# Editing an antibody against an Actinomycetota nucleotidyltransferase family protein

The target is a nucleotidyltransferase family protein from Actinomycetota, possibly a single domain of it.

Target sequence: MALRLVVDREEIARVCRSRGVKHMRVFGSATGDRFDASRSDVDLLVEFEPGVVDLFDAYFGLKEDLELLFGRQVDLVMADAVRNPYFRAGALATAEELYAA

The binder is an antibody Fv, with each chain numbered sequentially.

Starting design: VH: EVKLEESGGGLVQAGGSMKLSCVASGFDFSKKAMNWVRQSPEKGLEWVAEINTKRKNYATHYAESVKGRFSISRDDSRSTVYLQMNNLRAEDTGIYYCTRNKIGSKGGFDYWGQGTSVTVSS VL: DIVLTQSPASLAVSPGQRATISCRPSESIIYDIFDMLNWFQQKPGQPPKLLIYAANYLASGVPARFTGSGSGTDFSLNIHPMEEDDIAMYFCQQGASFPYTFGGGTKLEIK

Folding the sequences together gives this model.
Amino acid sequence: MALRLVVDREEIARVCRSRGVKHMRVFGSATGDRFDASRSDVDLLVEFEPGVVDLFDAYFGLKEDLELLFGRQVDLVMADAVRNPYFRAGALATAEELYAA
Amino acid sequence: EVKLEESGGGLVQAGGSMKLSCVASGFDFSKKAMNWVRQSPEKGLEWVAEINTKRKNYATHYAESVKGRFSISRDDSRSTVYLQMNNLRAEDTGIYYCTRNKIGSKGGFDYWGQGTSVTVSS
Amino acid sequence: DIVLTQSPASLAVSPGQRATISCRPSESIIYDIFDMLNWFQQKPGQPPKLLIYAANYLASGVPARFTGSGSGTDFSLNIHPMEEDDIAMYFCQQGASFPYTFGGGTKLEIK
Repeated sequence: MALRLVVDREEIARVCRSRGVKHMRVFGSATGDRFDASRSDVDLLVEFEPGVVDLFDAYFGLKEDLELLFGRQVDLVMADAVRNPYFRAGALATAEELYAA
Repeated sequence: EVKLEESGGGLVQAGGSMKLSCVASGFDFSKKAMNWVRQSPEKGLEWVAEINTKRKNYATHYAESVKGRFSISRDDSRSTVYLQMNNLRAEDTGIYYCTRNKIGSKGGFDYWGQGTSVTVSS
Repeated sequence: DIVLTQSPASLAVSPGQRATISCRPSESIIYDIFDMLNWFQQKPGQPPKLLIYAANYLASGVPARFTGSGSGTDFSLNIHPMEEDDIAMYFCQQGASFPYTFGGGTKLEIK
């Protein structure tokens, strides 16, 4: 199992639904053997539903809600804004789905 | 309804001290970073200090012009933010507003109090 | 410190016409994916009121005749149509990095 972070999938789904998330995946250190709870960032690939009116509120509201749930800092990466092909391929290869609408 | 009410301003001699209070209601105060912003005719609007939430370890930040002289603090049980101002100078004269960050972290200052006036005489 | 240069310092506009106020930060003010440029209105004897956040998002309760635009280091507040109720000082502000800073303000008057 790649995901090392203890998560409440039901609460994640509730938060994602309320913020208009279409798809969200965890990647990077939280999915590998080197996860270090004391270093504590959680990297998330996120895609919002096209109908989200206020992306600012959705983005930062999601970040804050998830930081409360995970008990640590969350870094959001917009999946459709990733342009580096090496980063994109690497992130997708290690990513684990947390939510899909 | 979100409400922010400042108090504690007035006239003070240069070199003196003053403590401002701002009582908040209508939102979960413990989830919002709080700020002081001042305004004077000479300098316009000037951010003074921020105190973050308990989850962010009550981290504080100060404008360079007030570092070492001013201290921001908060009491979540009373929904109150404070600004202790020491070694006051004439250039500290202005209206002091209490305001909160939008969404509880970064963003615009979405609610402001009416302000409390501070006059520092030489 | 990020300096916000507002222009003009003063502007007179006839009712029904368009008012445009410029704000130019001295450096990029992007935080994550947003330009952290906010616009405030201040009427005499009142605190500032948030109009626009993150360059182009309209704050709650603000009329749609207020619009924000721009990116990078070149931002605008547009008021169309201009109404007498819009007589005020207008300030831009950046929230990207400490210290948070404000523009010098633009006085908007009726012509």

The site is mostly helical. It runs from D54 to L68, mixing aromatic and charged side chains, and takes in a strand from D75 to M78. Nothing here is measured: all structures and effects on binding are computed predictions. Each round is compared with the working design, the best one so far.

## VH R55H with VL D32V and F34L

VH R55 forms a salt bridge with target E67. In CDR-L1, VL D32 hydrogen-bonds to target Y59, and VL F34 lies against target L55, F56, Y59 and F60. What follows from R to H at position 55, D to V at position 32 and F to L at position 34 together?

The design ranks far lower. H55 hydrogen-bonds to E67 and touches target L68, V32 loses the hydrogen bond, and L34 no longer reaches Y59. Any of these could contribute.

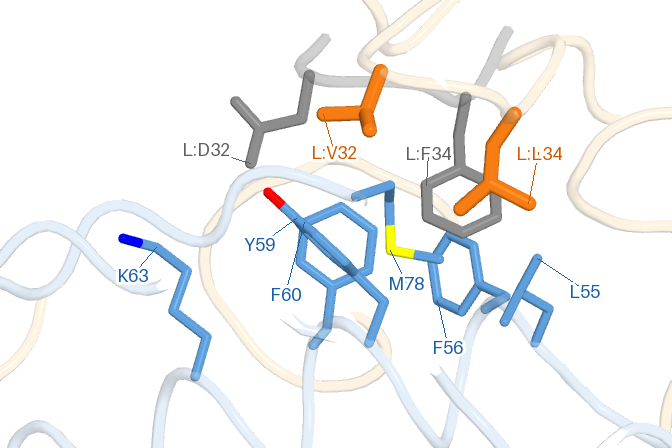
VL F34L and D32V near target L55, F56, Y59 and F60, with old side chains gray, new ones orange and target residues blue. Each close-up shows one of several predicted models, with close polar atoms joined by dashes; the discussion ignores those that don't recur across predictions.

## VL Y53I

This framework tyrosine hydrogen-bonds to target D54 and rests against D54 and F56. How does Y to I at position 53 fare?

It ranks lower. Isoleucine keeps F56 but loses D54, and a few contacts elsewhere disappear. The missing hydroxyl and shorter reach probably matter.

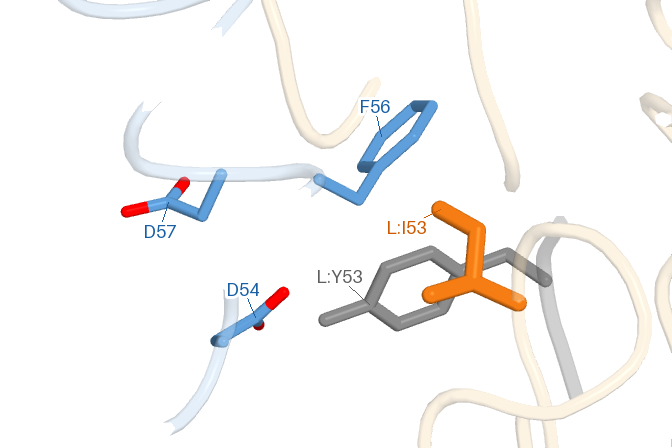
VL Y53I beside target D54, F56 and D57.

## VL F34L

VL F34 sits among target L55, F56, Y59 and F60. What does F to L at position 34 do alone?

The result ranks far lower, with no reliably placed complex. Leucine is hydrophobic too, but this aromatic cluster seems to need a broad, flat ring.

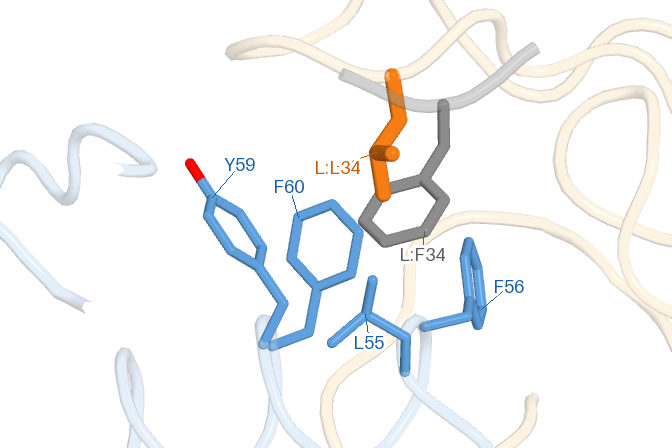
VL F34L with target L55, F56, Y59 and F60.

## VH I103V

In CDR-H3, VH I103 touches target F56, D57 and F60. Where does I to V at position 103 leave the design?

It ranks lower. Valine, one carbon smaller, keeps both rings but loses D57, suggesting a looser fit. Extra contacts between VH R55 and target E67 do not compensate.

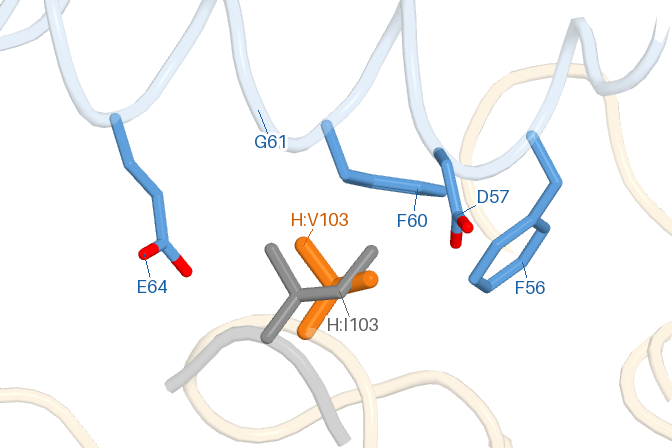
VH I103V near target F56, D57 and F60.

## VH G104N

This CDR-H3 glycine only grazes target E64. What comes of G to N at position 104?

The rank is about the same, so the working design stays. N104 makes a backbone hydrogen bond to E64, while VH K56 loses its salt bridge with target E67. Gain and loss may cancel.

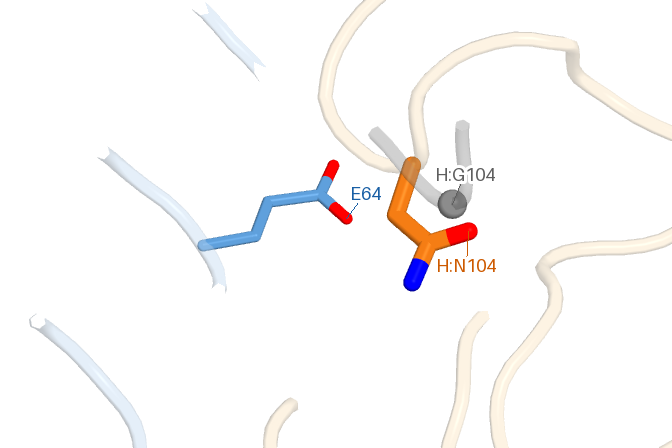
VH G104N beside target E64.

## VL A54I

VL A54, in CDR-L2, lies against target F56. How does the interface respond to A to I at position 54?

This design ranks far lower, and its binding pose is uncertain. A plausible reason is crowding: F56 is already surrounded by binder side chains, leaving little room for a branched one.

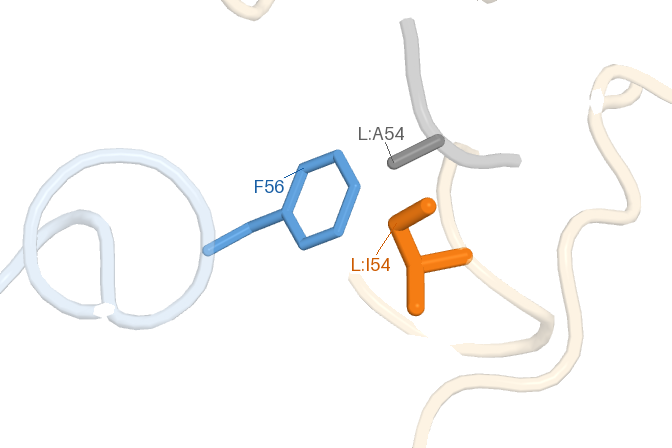
VL A54I beside target F56.

## VL Y31G

In CDR-L1, VL Y31 leans on target F60. What is the effect of Y to G at position 31?

Glycine ranks far lower and yields no dependable pose. It removes the side chain and makes the backbone more flexible, and either could unsettle the loop that carries VL F34.

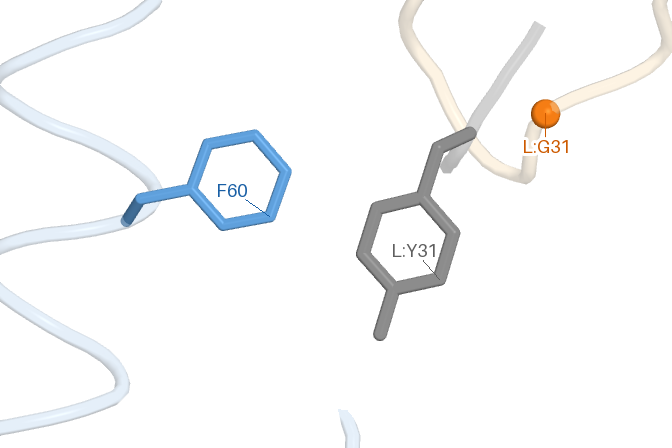
VL Y31G beside target F60.

## VH K106Y

VH K106, in CDR-H3, makes only glancing contact with target F56. How does K to Y at position 106 compare?

Tyrosine ranks higher and enters the working design. It settles against target F60 and K63. The ring probably covers hydrophobic surface that lysine leaves open, and it removes a positive charge near K63.

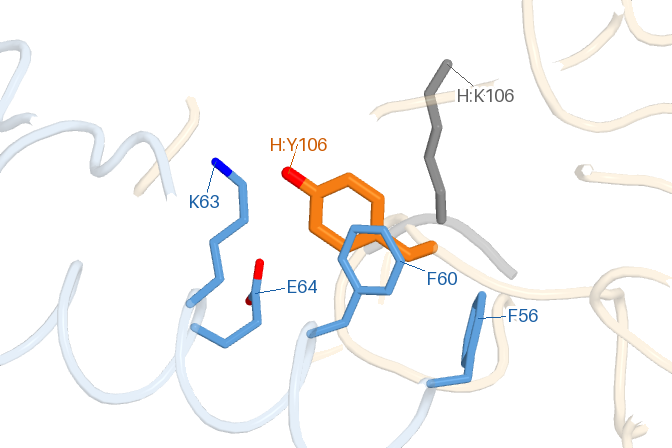
VH K106Y among target F56, F60, K63 and E64.

## VL F34L alongside VH Y106

VL F34 still touches target L55, F56, Y59 and F60. With VH Y106 present, what does F to L at position 34 do?

It again ranks far lower, without a trustworthy pose. The added tyrosine apparently cannot stand in for this ring.

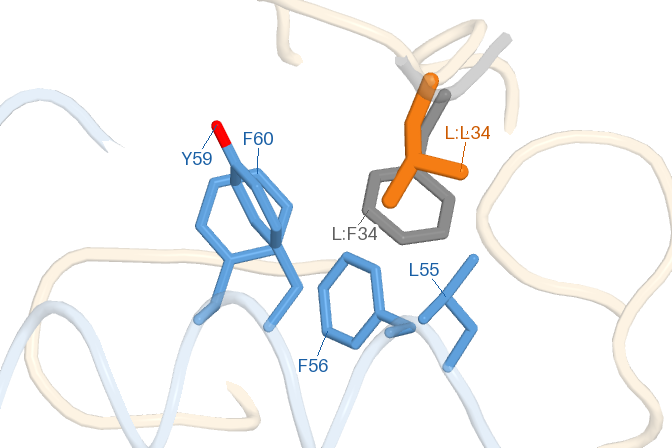
VL F34L with target L55, F56, Y59 and F60.

## VH R55N

In CDR-H2, VH R55 lies along target E67 and pairs with its charge. What happens with R to N at position 55?

The rank hardly moves, and the edit is not kept. N55 touches target L68, while VH K56 gains a salt bridge with target E64. The arginine's bridge looks dispensable, perhaps because this acidic patch offers other pairings.

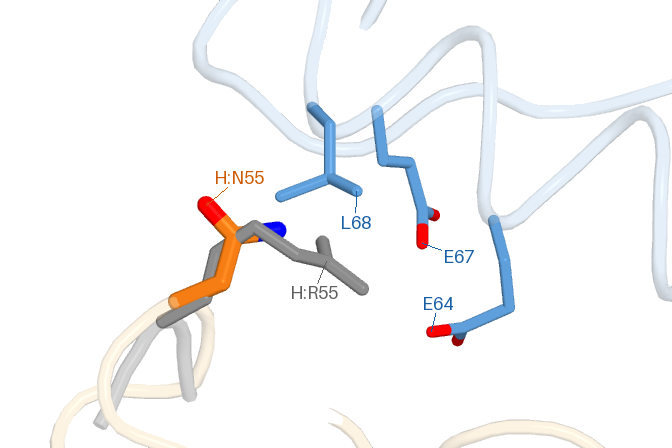
VH R55N near target E64, E67 and L68.

## VL Y31V

VL Y31 rests on target F60. How does Y to V at position 31 turn out?

It ranks about level, so tyrosine stays. Valine scarcely reaches F60, and VH Y106 trades target K63 for F56. Glycine's poor showing may therefore reflect loop flexibility more than the missing ring, although that round also lacked Y106.

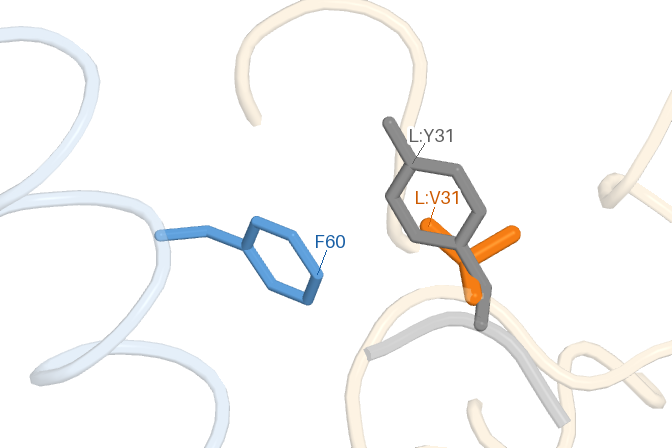
VL Y31V beside target F60.

## VL A96L

VL A96, in CDR-L3, has no lasting contact with the target. What does A to L at position 96 bring?

The design ranks higher, and the edit is carried forward. Leucine makes no lasting target contact either. Elsewhere, VL D32 gains a hydrogen bond to the backbone of target M78, while VH R55 and VL I33 lose some packing. Leucine may support neighboring loops, but the contacts do not establish why it helps.

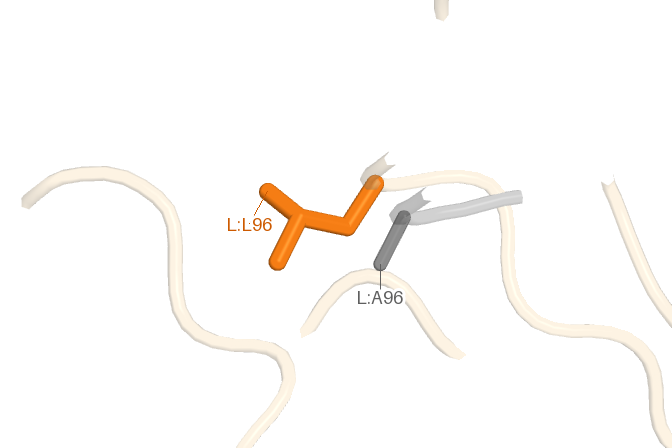
VL A96L, with no target residue close enough to be drawn.

## VL D32Y, F34N and M36L

VL D32 hydrogen-bonds to target Y59 and the M78 backbone, VL F34 sits in the aromatic cluster, and VL M36 touches target F56 and F60. What results from D to Y at position 32, F to N at position 34 and M to L at position 36?

The combination ranks far lower and cannot be placed with confidence. Given the leucine results, polar asparagine at position 34 is a natural suspect, but the three effects cannot be separated.

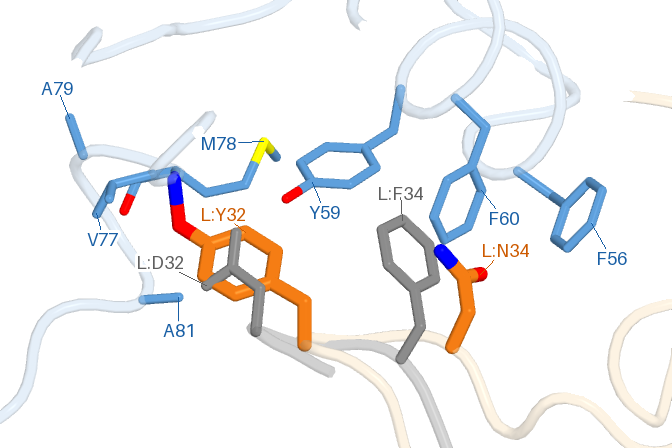
VL D32Y and F34N near target F56, Y59, F60 and M78.

## VH T53S and R55P with VL G95D

VH R55 now rests on target L68, while VH T53 and VL G95 make no consistent target contact. How do T to S at position 53, R to P at position 55 and G to D at position 95 fare together?

They rank higher, and all three join the working design. P55 keeps L68, and S53 and D95 remain without consistent contacts. The gains appear in CDR-H3, where VH S105 hydrogen-bonds to target E64 and VH Y106 packs against it. The loops may be better positioned, though no single edit can take the credit.

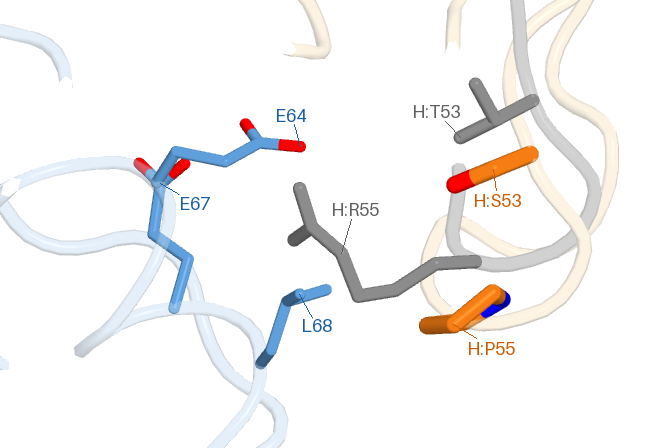
VH R55P and T53S near target E64, E67 and L68.

## VL I33Y

In CDR-L1, VL I33 touches target M78. What does I to Y at position 33 do to the rank?

Tyrosine ranks lower. It reaches target Y59, M78 and A81 and hydrogen-bonds to the M78 backbone. However, VH S105 loses its backbone hydrogen bond to target E64, and VH Y106 loses target E67. The larger ring may shift the whole binder, so local gains cost contacts elsewhere.

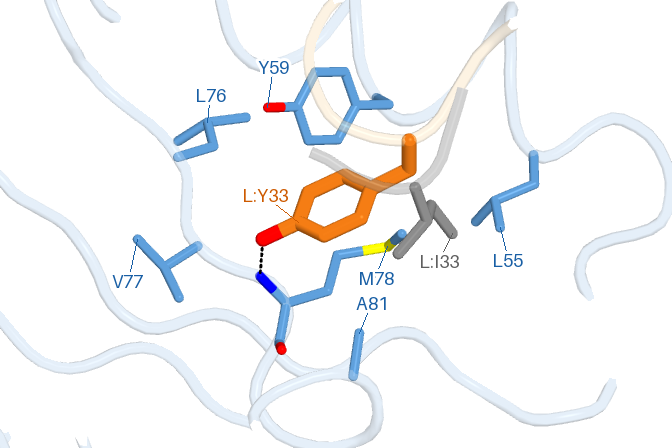
VL I33Y near target Y59, M78 and A81.

## VL M36Y

VL M36 lies against target F56 and F60. Where does M to Y at position 36 land?

It ranks lower. Y36 keeps F60 but loses F56, and VH S105 and Y106 lose their contacts with target E64, despite some new packing in CDR-L1. Flexible methionine probably fits beside these rings better than a rigid tyrosine.

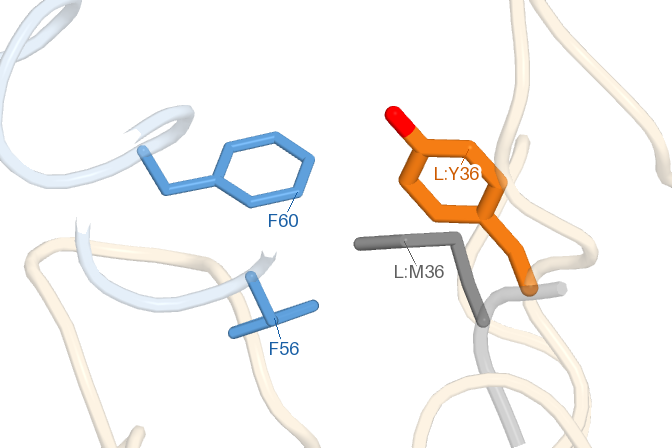
VL M36Y beside target F56 and F60.

## The resulting design

The best design carries VH T53S, R55P and K106Y with VL G95D and A96L. It ranks far higher than the start, and its interface is predicted with confidence.

Final design: VH: EVKLEESGGGLVQAGGSMKLSCVASGFDFSKKAMNWVRQSPEKGLEWVAEINSKPKNYATHYAESVKGRFSISRDDSRSTVYLQMNNLRAEDTGIYYCTRNKIGSYGGFDYWGQGTSVTVSS VL: DIVLTQSPASLAVSPGQRATISCRPSESIIYDIFDMLNWFQQKPGQPPKLLIYAANYLASGVPARFTGSGSGTDFSLNIHPMEEDDIAMYFCQQDLSFPYTFGGGTKLEIK

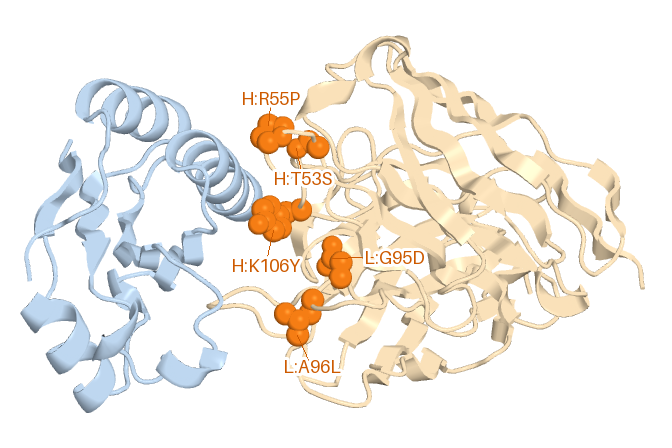
The whole final complex, with the target pale blue, the binder pale orange and side chains that differ from the start as orange spheres.

## What this target wants

The predictions favor close hydrophobic packing around target F56, Y59 and F60. That means an aromatic ring at VL 34, a small residue at VL 54, flexible methionine at VL 36 and isoleucine at VH 103. Tyrosine at VH 106 extends this cover toward target K63, E64 and E67.

At the edges, the favored design offers hydrogen bonds: VL Y53 to target D54, VL D32 to target Y59 and the M78 backbone, and VH S105 to target E64. VH K56 pairs with target E64 and E67, while VH 55 needs no positive charge. Positions without steady target contact also deserve attention, as leucine at VL 96 shows.

The predictions argue against shrinking VL F34 or VH I103, replacing VL Y53 with isoleucine, and putting glycine at VL 31, where valine is tolerated. They also disfavor extra bulk at VL 33, 36 and 54, even when a larger side chain adds contacts of its own.